The starting design is an antibody Fv that sits against a mostly helical patch of its target, a phosphotyrosine protein phosphatase I domain-containing protein from Sphingobacteriales bacterium UPWRP_1.

Target sequence: MQHETPASVNLLFVCMGNTCRSPMAAAFARKLLGKGATVQSAGIAVTAIMPSLQAVKALQLIYKTDISAHCPRPVQEFALDGFTHIIALDSYVMTFLADRYPVIASKLYAWNIADPYGGNEAEYADCAAQILQRLQLWCAETGLLPAP

Starting design: VH: EVQLVESGPALVKPTQTLTLTCSFSGFSLSTVGVGVSWIRQPPGKALEWLALILQLVINTYITYSSSLKTRLTISKDTSKSQVVLTMTNMDPVDTATYYCARVTVLGPKGHFGFDLWGRGTLVTVSS VL: QPVLTQPPSASGTPGQRVTISCSGSSSDFANYSISWYQQVPGTAPKLLIYGNNKRLSGVPDRFSGSKSATSASLAISGLQSEDEADYYCAARDLTSPLYWVFGGGTKLTVL

Co-folded model of the target and the binder:
């Protein structure tokens, strides 16, 4: 038997508040990987009920991508063992997840994306560009490529 | 077989622009996660990384040594299997052997490395 | 720009075990992916070790790599005369764009 069913790819992007970095990363990953992946995002300290307006604006105006309907969710609501890859957007989030959920260590990845909170429009645009570039590098590193 | 060969002038005068070509075979720069890098070595001294050109999903990814970035330009011609490096305003301290090397992902955890090197070409900068 | 420090030289006799160290800025080193290159005089470098401790296919198993939070080491067991070469560590910060820094190199003499 030479035929194998590819394993499902289930991604979770995690940042602090789930209002900016992780919803932007999730939106980019959906566009990049298409039907080959299921993508969600979460936060470790959720206090808001909607995404940052500056993040919504940056993705819509620059990338023609609408995240305005996103609802922030705490990472505690997710069954983490169901994801194939869990991506922490910075080292603080990485440390929190690794300490709180040691069983996921083998599927946990860390990026170094600064939180743009409190910044201007240019800082949110720079954040989005950094996330898109880091996502592409991560896809090359892990072999997660768009379906043909 | 997979190989890379550097070509360019052996002698350059100060202030001139150096152009080096890396010609390769056995792999493609249209493959995501595959690239070419330039590294130089002054006589008797350490290796110094210069530049990278790498294929990503959406676009070509380019990085330069921070100390030399204003003098360097890297480009590729995928159909000719070539990578070109230019370096402006050459100085005698830039005398070195220049190598091109393949960059690829090694192992399942995504470790990039220079797994294949050209033989190098010596460039001497003198008046 | 991070700096990778290697001893400028090392020596051993055939059959001995030799280690070559590579150390860097303490706060960032934990994030580095370390690789090791051998350069026989007059030739291009070749990759021995990647990902801190993984041997490239075709490299003899007497070569091994290790890494701590502040340093990395290349070990050569059963030293042979053909191991006389220059050895370079190189680092990439896994949290940053693709940049590399090379160490200053270690000249290994086999006595």
């Amino acid at each position: 038997m030479q035929h194998e069913t590819p394993a499902s790819v289930n991604l979770l992007f995690v940042c602090m508040g789930n209002t900016c970095r992780s919803p932007m990363a999730a939106a980019f990953a959906r566009k990049l990987l298409g039907k080959g992946a299921t993508v969600q995002s979460a936060g470790i300290a959720v206090t808001a009920i909607m995404p940052s307006l500056q993040a919504v604006k940056a993705l819509q105006l620059i990338y023609k991508t609408d995240i305005s309907a996103h609802c922030p969710r705490p990472v505690q609501e997710f069954a983490l063992d169901g994801f194939t890859h869990i991506i922490a957007l910075d080292s603080y989030v990485m440390t929190f997840l690794a300490d709180r959920y040691p069983v996921i260590a083998s599927k946990l990845y860390a990026w170094n994306i600064a939180d743009p909170y409190g910044g201007n429009e240019a800082e949110y645009a720079d954040c989005a560009a950094q996330i898109l570039q880091r996502l592409q590098l991560w896809c090359a590193e892990t072999g997660l490529l768009p379906a043909p | 077989e997979v190989q890379l060969v550097e070509s360019g002038p052996a002698l350059v005068k100060p202030t001139q622009t150096l152009t080096l070509t890396c010609s390769f075979s056995g792999f493609s720069l249209s493959t995501v996660g595959v690239g070419v890098s330039w590294i130089r070595q002054p006589p008797g001294k350490a290796l110094e990384w210069l530049a990278l050109i790498l294929q990503l999903v959406i676009n070509t990814y380019i990085t330069y040594s921070s100390s030399l970035k204003t003098r360097l330009t890297i480009s590729k011609d995928t159909s000719k299997s070539q990578v070109v490096l230019t370096m402006t305003n050459m100085d005698p301290v830039d005398t070195a052997t220049y190598y091109c090397a393949r960059v690829t992902v090694l192992g399942p955890k995504g470790h990039f490395g220079f797994d294949l090197w050209g033989r190098g070409t010596l460039v001497t900068v003198s008046s | 720009q991070p700096v990778l420090t290697q001893p400028p030289s090392a020596s051993g006799t055939p059959g001995q075990r030799v280690t070559i160290s590579c150390s860097g800025s303490s706060s960032d080193f934990a994030n580095y992916s370390i690789s090791w290159y051998q350069q026989v005089p007059g030739t291009a470098p070749k990759l021995l070790i990647y990902g801190n401790n993984k041997r490239l296919s075709g490299v003899p198993d007497r070569f091994s790599g290790s890494k701590s939070a502040t340093s990395a080491s290349l070990a050569i067991s059963g030293l042979q005369s053909e191991d006389e070469a220059d050895y370079y560590c190189a680092a990439r910060d896994l949290t940053s764009p693709l940049y590399w820094v090379f160490g200053g190199g270690t000249k290994l003499t086999v006595l």

Residues are numbered sequentially along each chain, not by an antibody scheme. In CDR-H2, heavy-chain Leu56, Val57, Ile58 and Tyr61 cover a surface formed by target Leu32, Gln133, Gln136, Leu137 and Pro146, while heavy-chain Asn59 hydrogen-bonds to target Gln136. Heavy-chain Val32 rests on target Ala140 and Leu145, and heavy-chain Val105 and Phe112 lie against target Glu141. Light-chain Arg92 forms a salt bridge with that glutamate, and light-chain Leu94 and Leu98 meet target Arg134 and Leu137, respectively.

Every structure, gain, loss and neutral effect described here is computed rather than measured. Each candidate is compared with its parent, the best design up to that point.

What happens with leucine in place of heavy-chain Val57 and lysine in place of light-chain Leu94?

Result: The candidate ranks better and becomes the parent. Heavy-chain Leu57 keeps valine's contacts with target Leu32 and Pro146, reaches Cys139 and adds a backbone hydrogen bond to Gln136. Light-chain Lys94 retains the backbone hydrogen bond to target Arg134. The longer leucine may fill its nonpolar site more fully, but the effects of the two mutations cannot be separated.

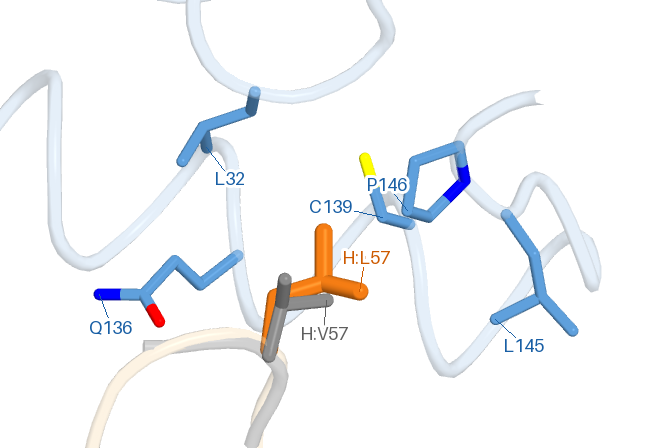
Leucine in place of heavy-chain Val57, with the old side chain gray, the new one orange, and target Leu32, Gln136, Cys139 and Pro146 blue. Only one of the repeated predictions is pictured each time, with dashes for its possible hydrogen bonds; the text counts only contacts that most of the models share.

How does valine fare in place of heavy-chain Leu54, in CDR-H2?

Result: The mutation is predicted to be harmless but no help, so the parent stays. Leucine only grazes target Leu137, and the shorter valine makes no lasting contact, so there seems little to lose.

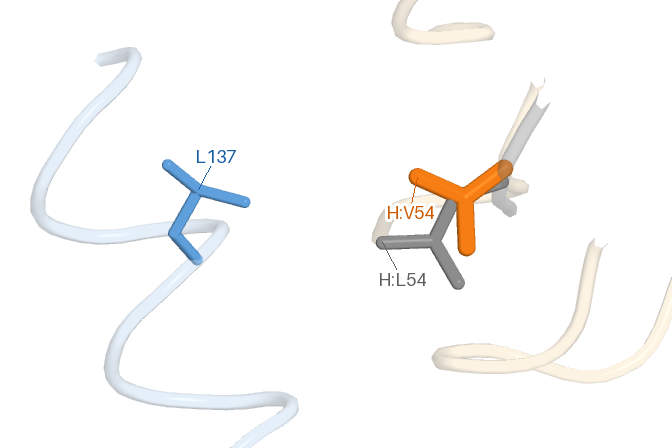
Valine in place of heavy-chain Leu54, shown with target Leu137.

What follows from valine in place of heavy-chain Leu57, together with isoleucine in place of heavy-chain Val105?

Result: This pair ranks far worse. In the parent, Leu57 lies against target Leu32, Cys139 and Pro146, while Val105 skims target Ala140 and Glu141. The candidate cannot be placed reliably, so its contacts are unknown. The starting design also has valine at position 57, which cautions against blaming the reversal alone.

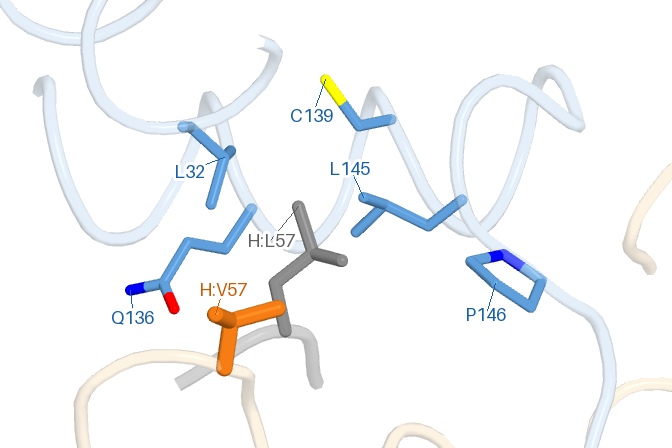
Valine in place of heavy-chain Leu57, with target Leu32, Gln136, Cys139 and Pro146.

What is the effect of lysine in place of heavy-chain Asn59?

Result: It is predicted to diminish binding sharply. Asparagine hydrogen-bonds to target Gln136, whereas the lysine candidate has no dependable modelled position. A short, neutral amide probably suits the glutamine better than a long, charged side chain does.

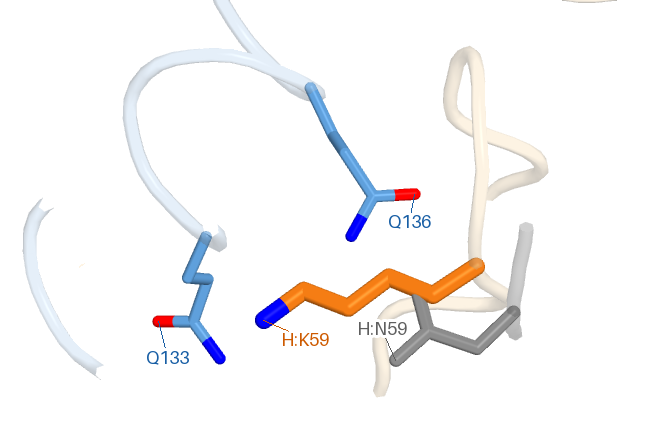
Lysine in place of heavy-chain Asn59, laid onto the parent's pose beside target Gln133 and Gln136.

How does aspartate do in place of heavy-chain Gly110, in CDR-H3?

Result: The candidate ranks worse. Glycine only brushes target Glu141, but aspartate presses against it, bringing negative charges together. Repulsion, or the loss of glycine's compactness and flexibility, may outweigh a new contact between heavy-chain Lys109 and target Tyr109.

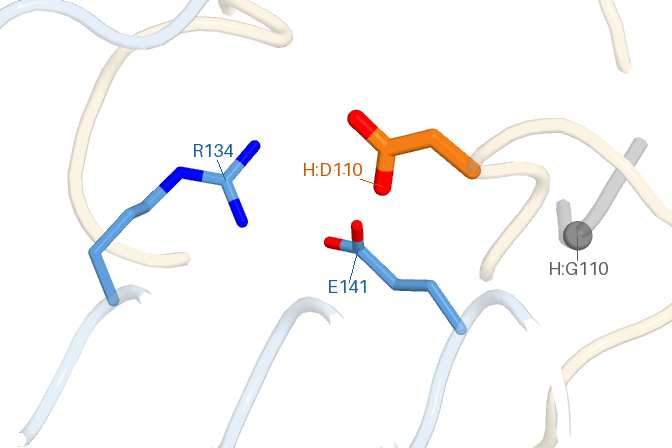
Aspartate in place of heavy-chain Gly110, with target Arg134 and Glu141.

What about leucine in place of heavy-chain Phe112, in the same loop?

Result: The mutation is predicted to be very harmful. Phenylalanine lies across target Leu137 and Glu141, and with leucine no trustworthy arrangement emerges. Both side chains are hydrophobic, which suggests that the ring's particular size and shape matter.

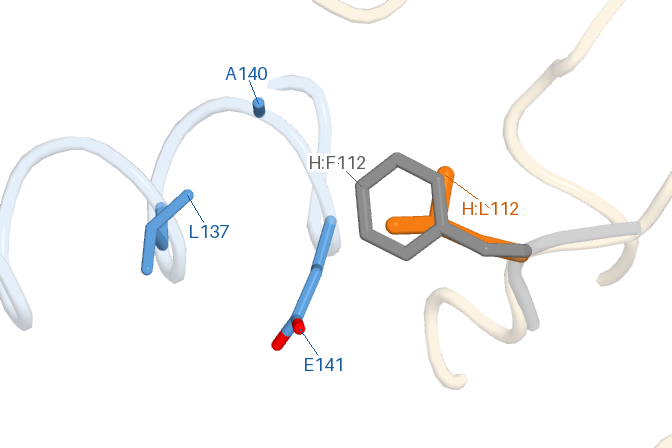
Leucine in place of heavy-chain Phe112, with target Leu137, Ala140 and Glu141.

What comes of serine in place of heavy-chain Leu56, plus glutamate in place of heavy-chain Gly110?

Result: Together they rank far worse. The parent's Leu56 nestles against target Gln136 and Leu137, and its Gly110 sits near target Glu141. The candidate's placement is uncertain. Serine offers less nonpolar surface and glutamate adds bulk and charge near an acid, so either could be responsible.

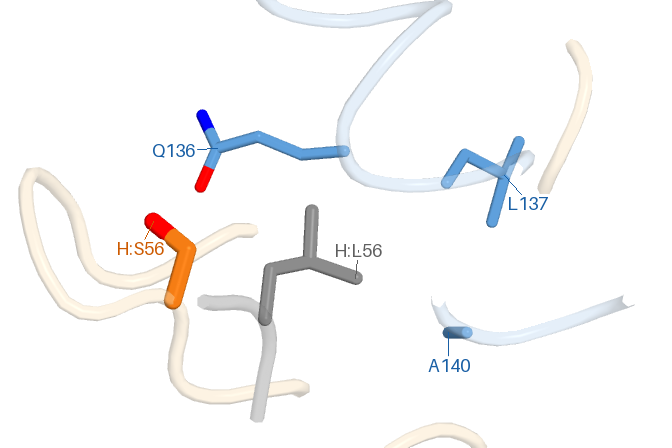
Serine in place of heavy-chain Leu56, laid onto the parent's pose with target Gln136, Leu137 and Ala140.

How does the design respond to methionine in place of heavy-chain Tyr61, in CDR-H2?

Result: Methionine is predicted to boost binding and is carried forward. The parent's tyrosine rests on target Gln133, while methionine reaches both Gln133 and Leu137, perhaps because a flexible chain follows the helix more closely than a rigid ring. Light-chain Thr95 also gains a backbone hydrogen bond to target Arg134.

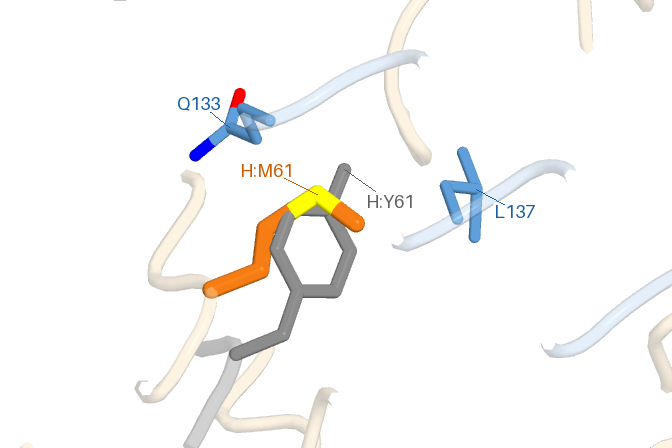
Methionine in place of heavy-chain Tyr61, with target Gln133 and Leu137.

What happens with tryptophan in place of heavy-chain Val32, in CDR-H1, and tyrosine in place of heavy-chain Phe112?

Result: The candidate ranks far worse. Where valine meets target Ala140, tryptophan also covers Leu145 through Pro148 and hydrogen-bonds to the Pro146 backbone. Tyrosine keeps phenylalanine's contacts and bonds to the backbone of target Leu137. Heavy-chain Thr31 and Gly110 gain contacts too.

However, heavy-chain Leu57 loses target Cys139 and Pro146, and light-chain Thr95 loses its bond to target Arg134. The added bulk may push other loops out of position, though neither mutation is tested alone. More contact need not mean a better design.

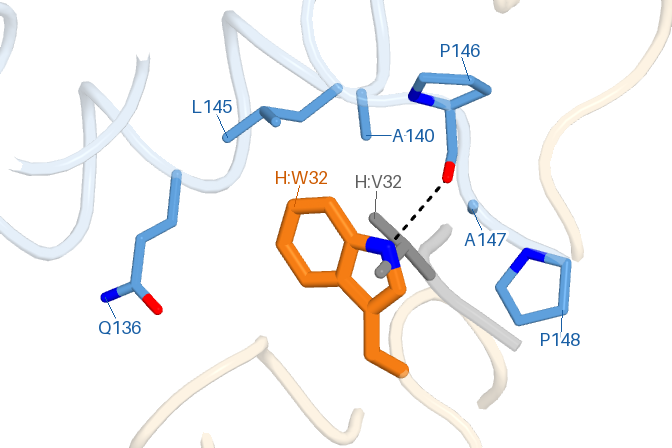
Tryptophan in place of heavy-chain Val32, with target Ala140 and Leu145 through Pro148.

How does valine compare in place of heavy-chain Ile58?

Result: It is predicted to be harmful. Valine keeps the backbone hydrogen bond to target Gln136 but gives up isoleucine's packing against Leu32, Leu132 and Gln136. Isoleucine's extra carbon apparently supplies useful reach, and a new backbone bond from heavy-chain Asn59 to target Gln136 does not compensate.

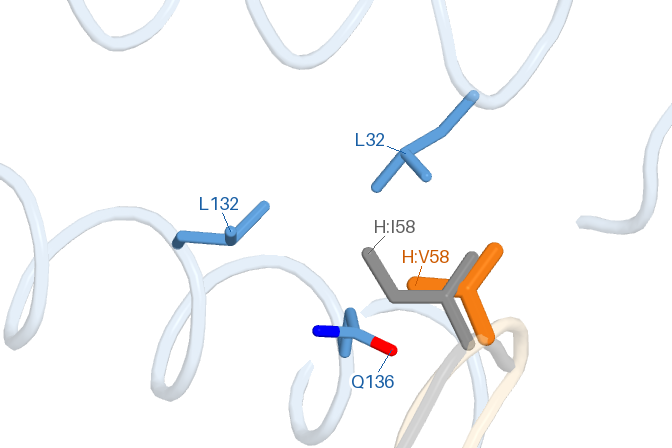
Valine in place of heavy-chain Ile58, with target Leu32, Leu132 and Gln136.

What of arginine in place of heavy-chain Leu56, combined with lysine in place of heavy-chain Ile58?

Result: A large drop in binding is predicted. Between them, the original residues cover target Leu32, Leu132, Gln136 and Leu137, while the candidate finds no convincing fit. Burying charges among leucines is probably costly, but each mutation's share is unknown.

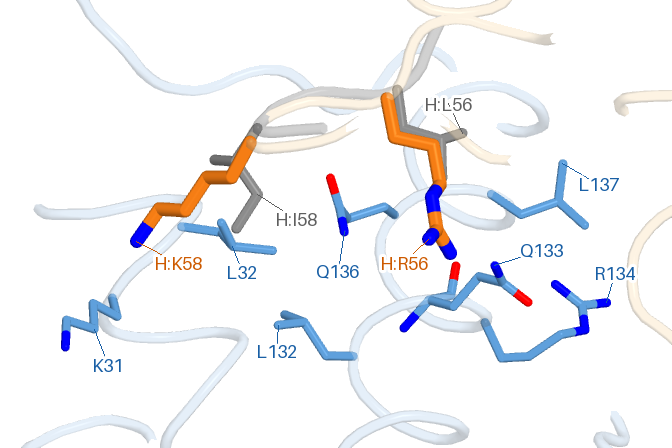
Arginine and lysine in place of heavy-chain Leu56 and Ile58, laid onto the parent's pose with target Leu32, Leu132, Gln136 and Leu137.

Where does a candidate land with leucine in place of heavy-chain Gly33 and threonine in place of heavy-chain Ile58?

Result: It ranks far worse than the parent. Gly33 makes only glancing contact with target Ala140, and Ile58 sits against target Leu32 and Leu132. The new complex is too uncertain to read. Leucine might crowd CDR-H1, and the smaller, polar threonine might lose packing as valine does.

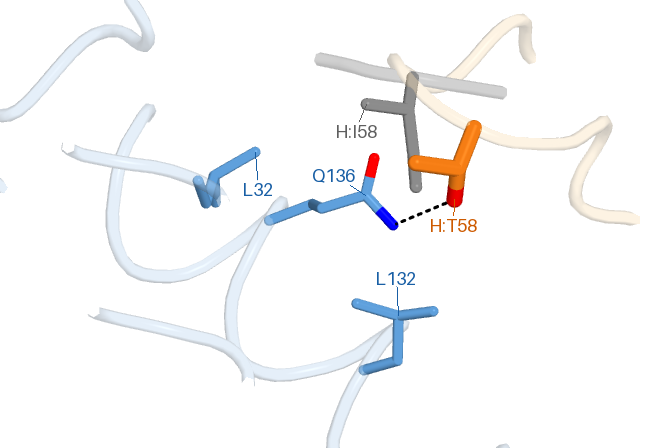
Threonine in place of heavy-chain Ile58, with target Leu32, Leu132 and Gln136.

What does valine do in place of heavy-chain Leu56?

Result: This mutation is predicted to diminish binding greatly. Leucine leans on target Gln136 and Leu137, and the valine candidate has no reliable placement. Valine is nonpolar too, but shorter and branched nearer the backbone, so the site seems to depend on leucine's length and shape.

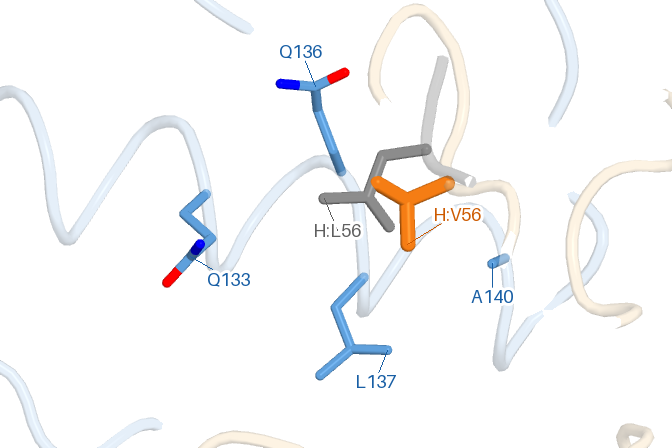
Valine in place of heavy-chain Leu56, with target Gln133, Gln136, Leu137 and Ala140.

How does aspartate fare in place of light-chain Pro97, in CDR-L3?

Result: The mutation is predicted to be helpful, and this candidate becomes the parent. Proline lightly touches target Gln133, Arg134 and Leu137. Aspartate settles against Gln133 and hydrogen-bonds to it, which proline's side chain cannot do and which plausibly explains the gain. Heavy-chain Val105 also comes to rest on target Glu141.

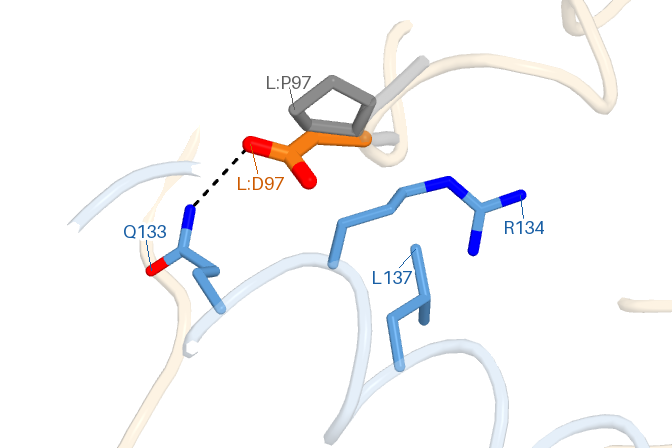
Aspartate in place of light-chain Pro97, with target Gln133, Arg134 and Leu137.

What is the effect of methionine in place of heavy-chain Leu54?

Result: The ranking is about the same, and the parent is kept. Leucine has no persistent target contact in this parent, and methionine merely grazes target Leu137. As with valine earlier, the position appears peripheral.

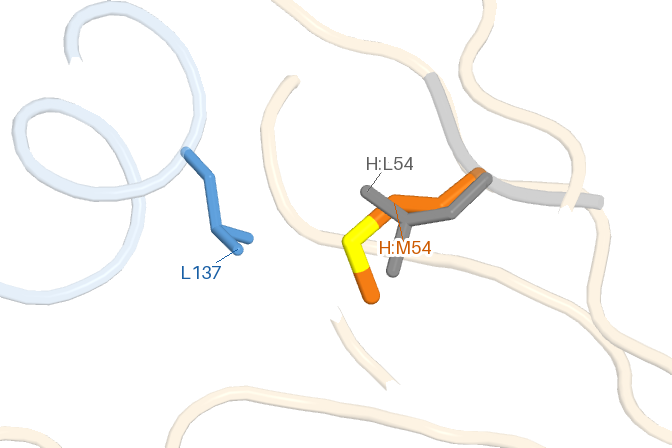
Methionine in place of heavy-chain Leu54, shown with target Leu137.

What follows from proline in place of heavy-chain Leu106 and lysine in place of heavy-chain Gly110?

Result: The pair ranks far worse. Leucine has no stable contact, whereas proline skims target Ala140 through Gly143. Lysine loses glycine's faint touch on target Glu141, and heavy-chain Val105 gains target Ala140. Farther away, light-chain Thr95 loses its packing on target Trp111 and its bond to Arg134, although light-chain Arg92 no longer sits near that like charge.

Altering CDR-H3 may shift the whole Fv. A need for glycine's small size or flexibility would fit every mutation at position 110, but only aspartate is tested alone.

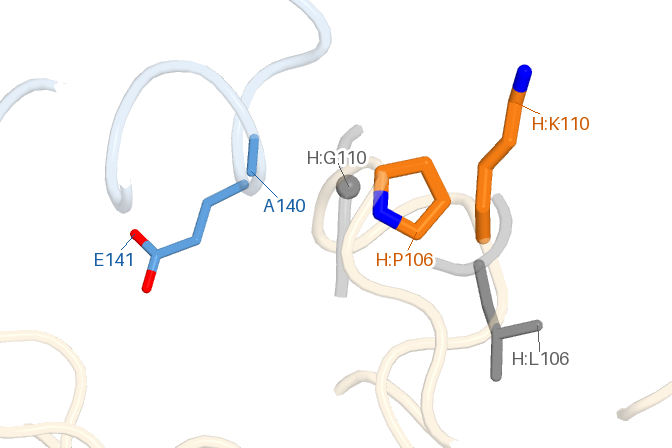
Proline and lysine in place of heavy-chain Leu106 and Gly110, with the parent laid onto the new pose beside target Ala140 and Glu141.

The best design overall carries heavy-chain Leu57 and Met61 with light-chain Lys94 and Asp97. It ranks far better than the starting design, and its interface is predicted with confidence.

Final design: VH: EVQLVESGPALVKPTQTLTLTCSFSGFSLSTVGVGVSWIRQPPGKALEWLALILQLLINTMITYSSSLKTRLTISKDTSKSQVVLTMTNMDPVDTATYYCARVTVLGPKGHFGFDLWGRGTLVTVSS VL: QPVLTQPPSASGTPGQRVTISCSGSSSDFANYSISWYQQVPGTAPKLLIYGNNKRLSGVPDRFSGSKSATSASLAISGLQSEDEADYYCAARDKTSDLYWVFGGGTKLTVL

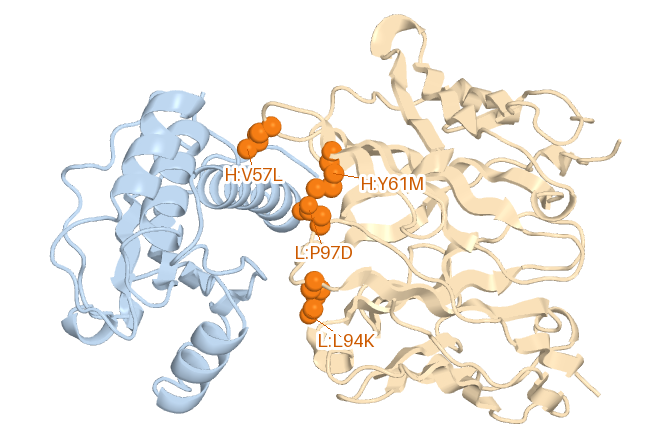
The whole final complex, with the target pale blue, the binder pale orange and the side chains that differ from the start as orange spheres.

Against this target, the predictions favor a closely fitted, largely nonpolar CDR-H2. That means heavy-chain leucine at 56 for target Gln136 and Leu137, leucine at 57 for target Leu32 and Pro146, isoleucine at 58 for target Leu32 and Leu132, and flexible methionine at 61 for target Gln133 and Leu137. Heavy-chain Phe112 adds an aromatic ring over target Leu137 and Glu141.

Around this core they favor well-placed polar partners: heavy-chain Asn59 for target Gln136 and light-chain Asp97 for target Gln133. The best design also keeps the salt bridge from light-chain Arg92 to target Glu141, and backbone hydrogen bonds from light-chain Lys94 and Thr95 to target Arg134. Heavy-chain position 54 tolerates either nonpolar alternative tried.

The predictions disfavor shortening heavy-chain 56 or 58, and they disfavor heavy-chain lysine at 59, aspartate at 110 and leucine at 112. With less certainty, because the mutations come in pairs, they also argue against charges at heavy-chain 56 and 58, other replacements for heavy-chain Gly110, and added bulk at heavy-chain 32 and 112 that gains new contacts at the expense of existing ones.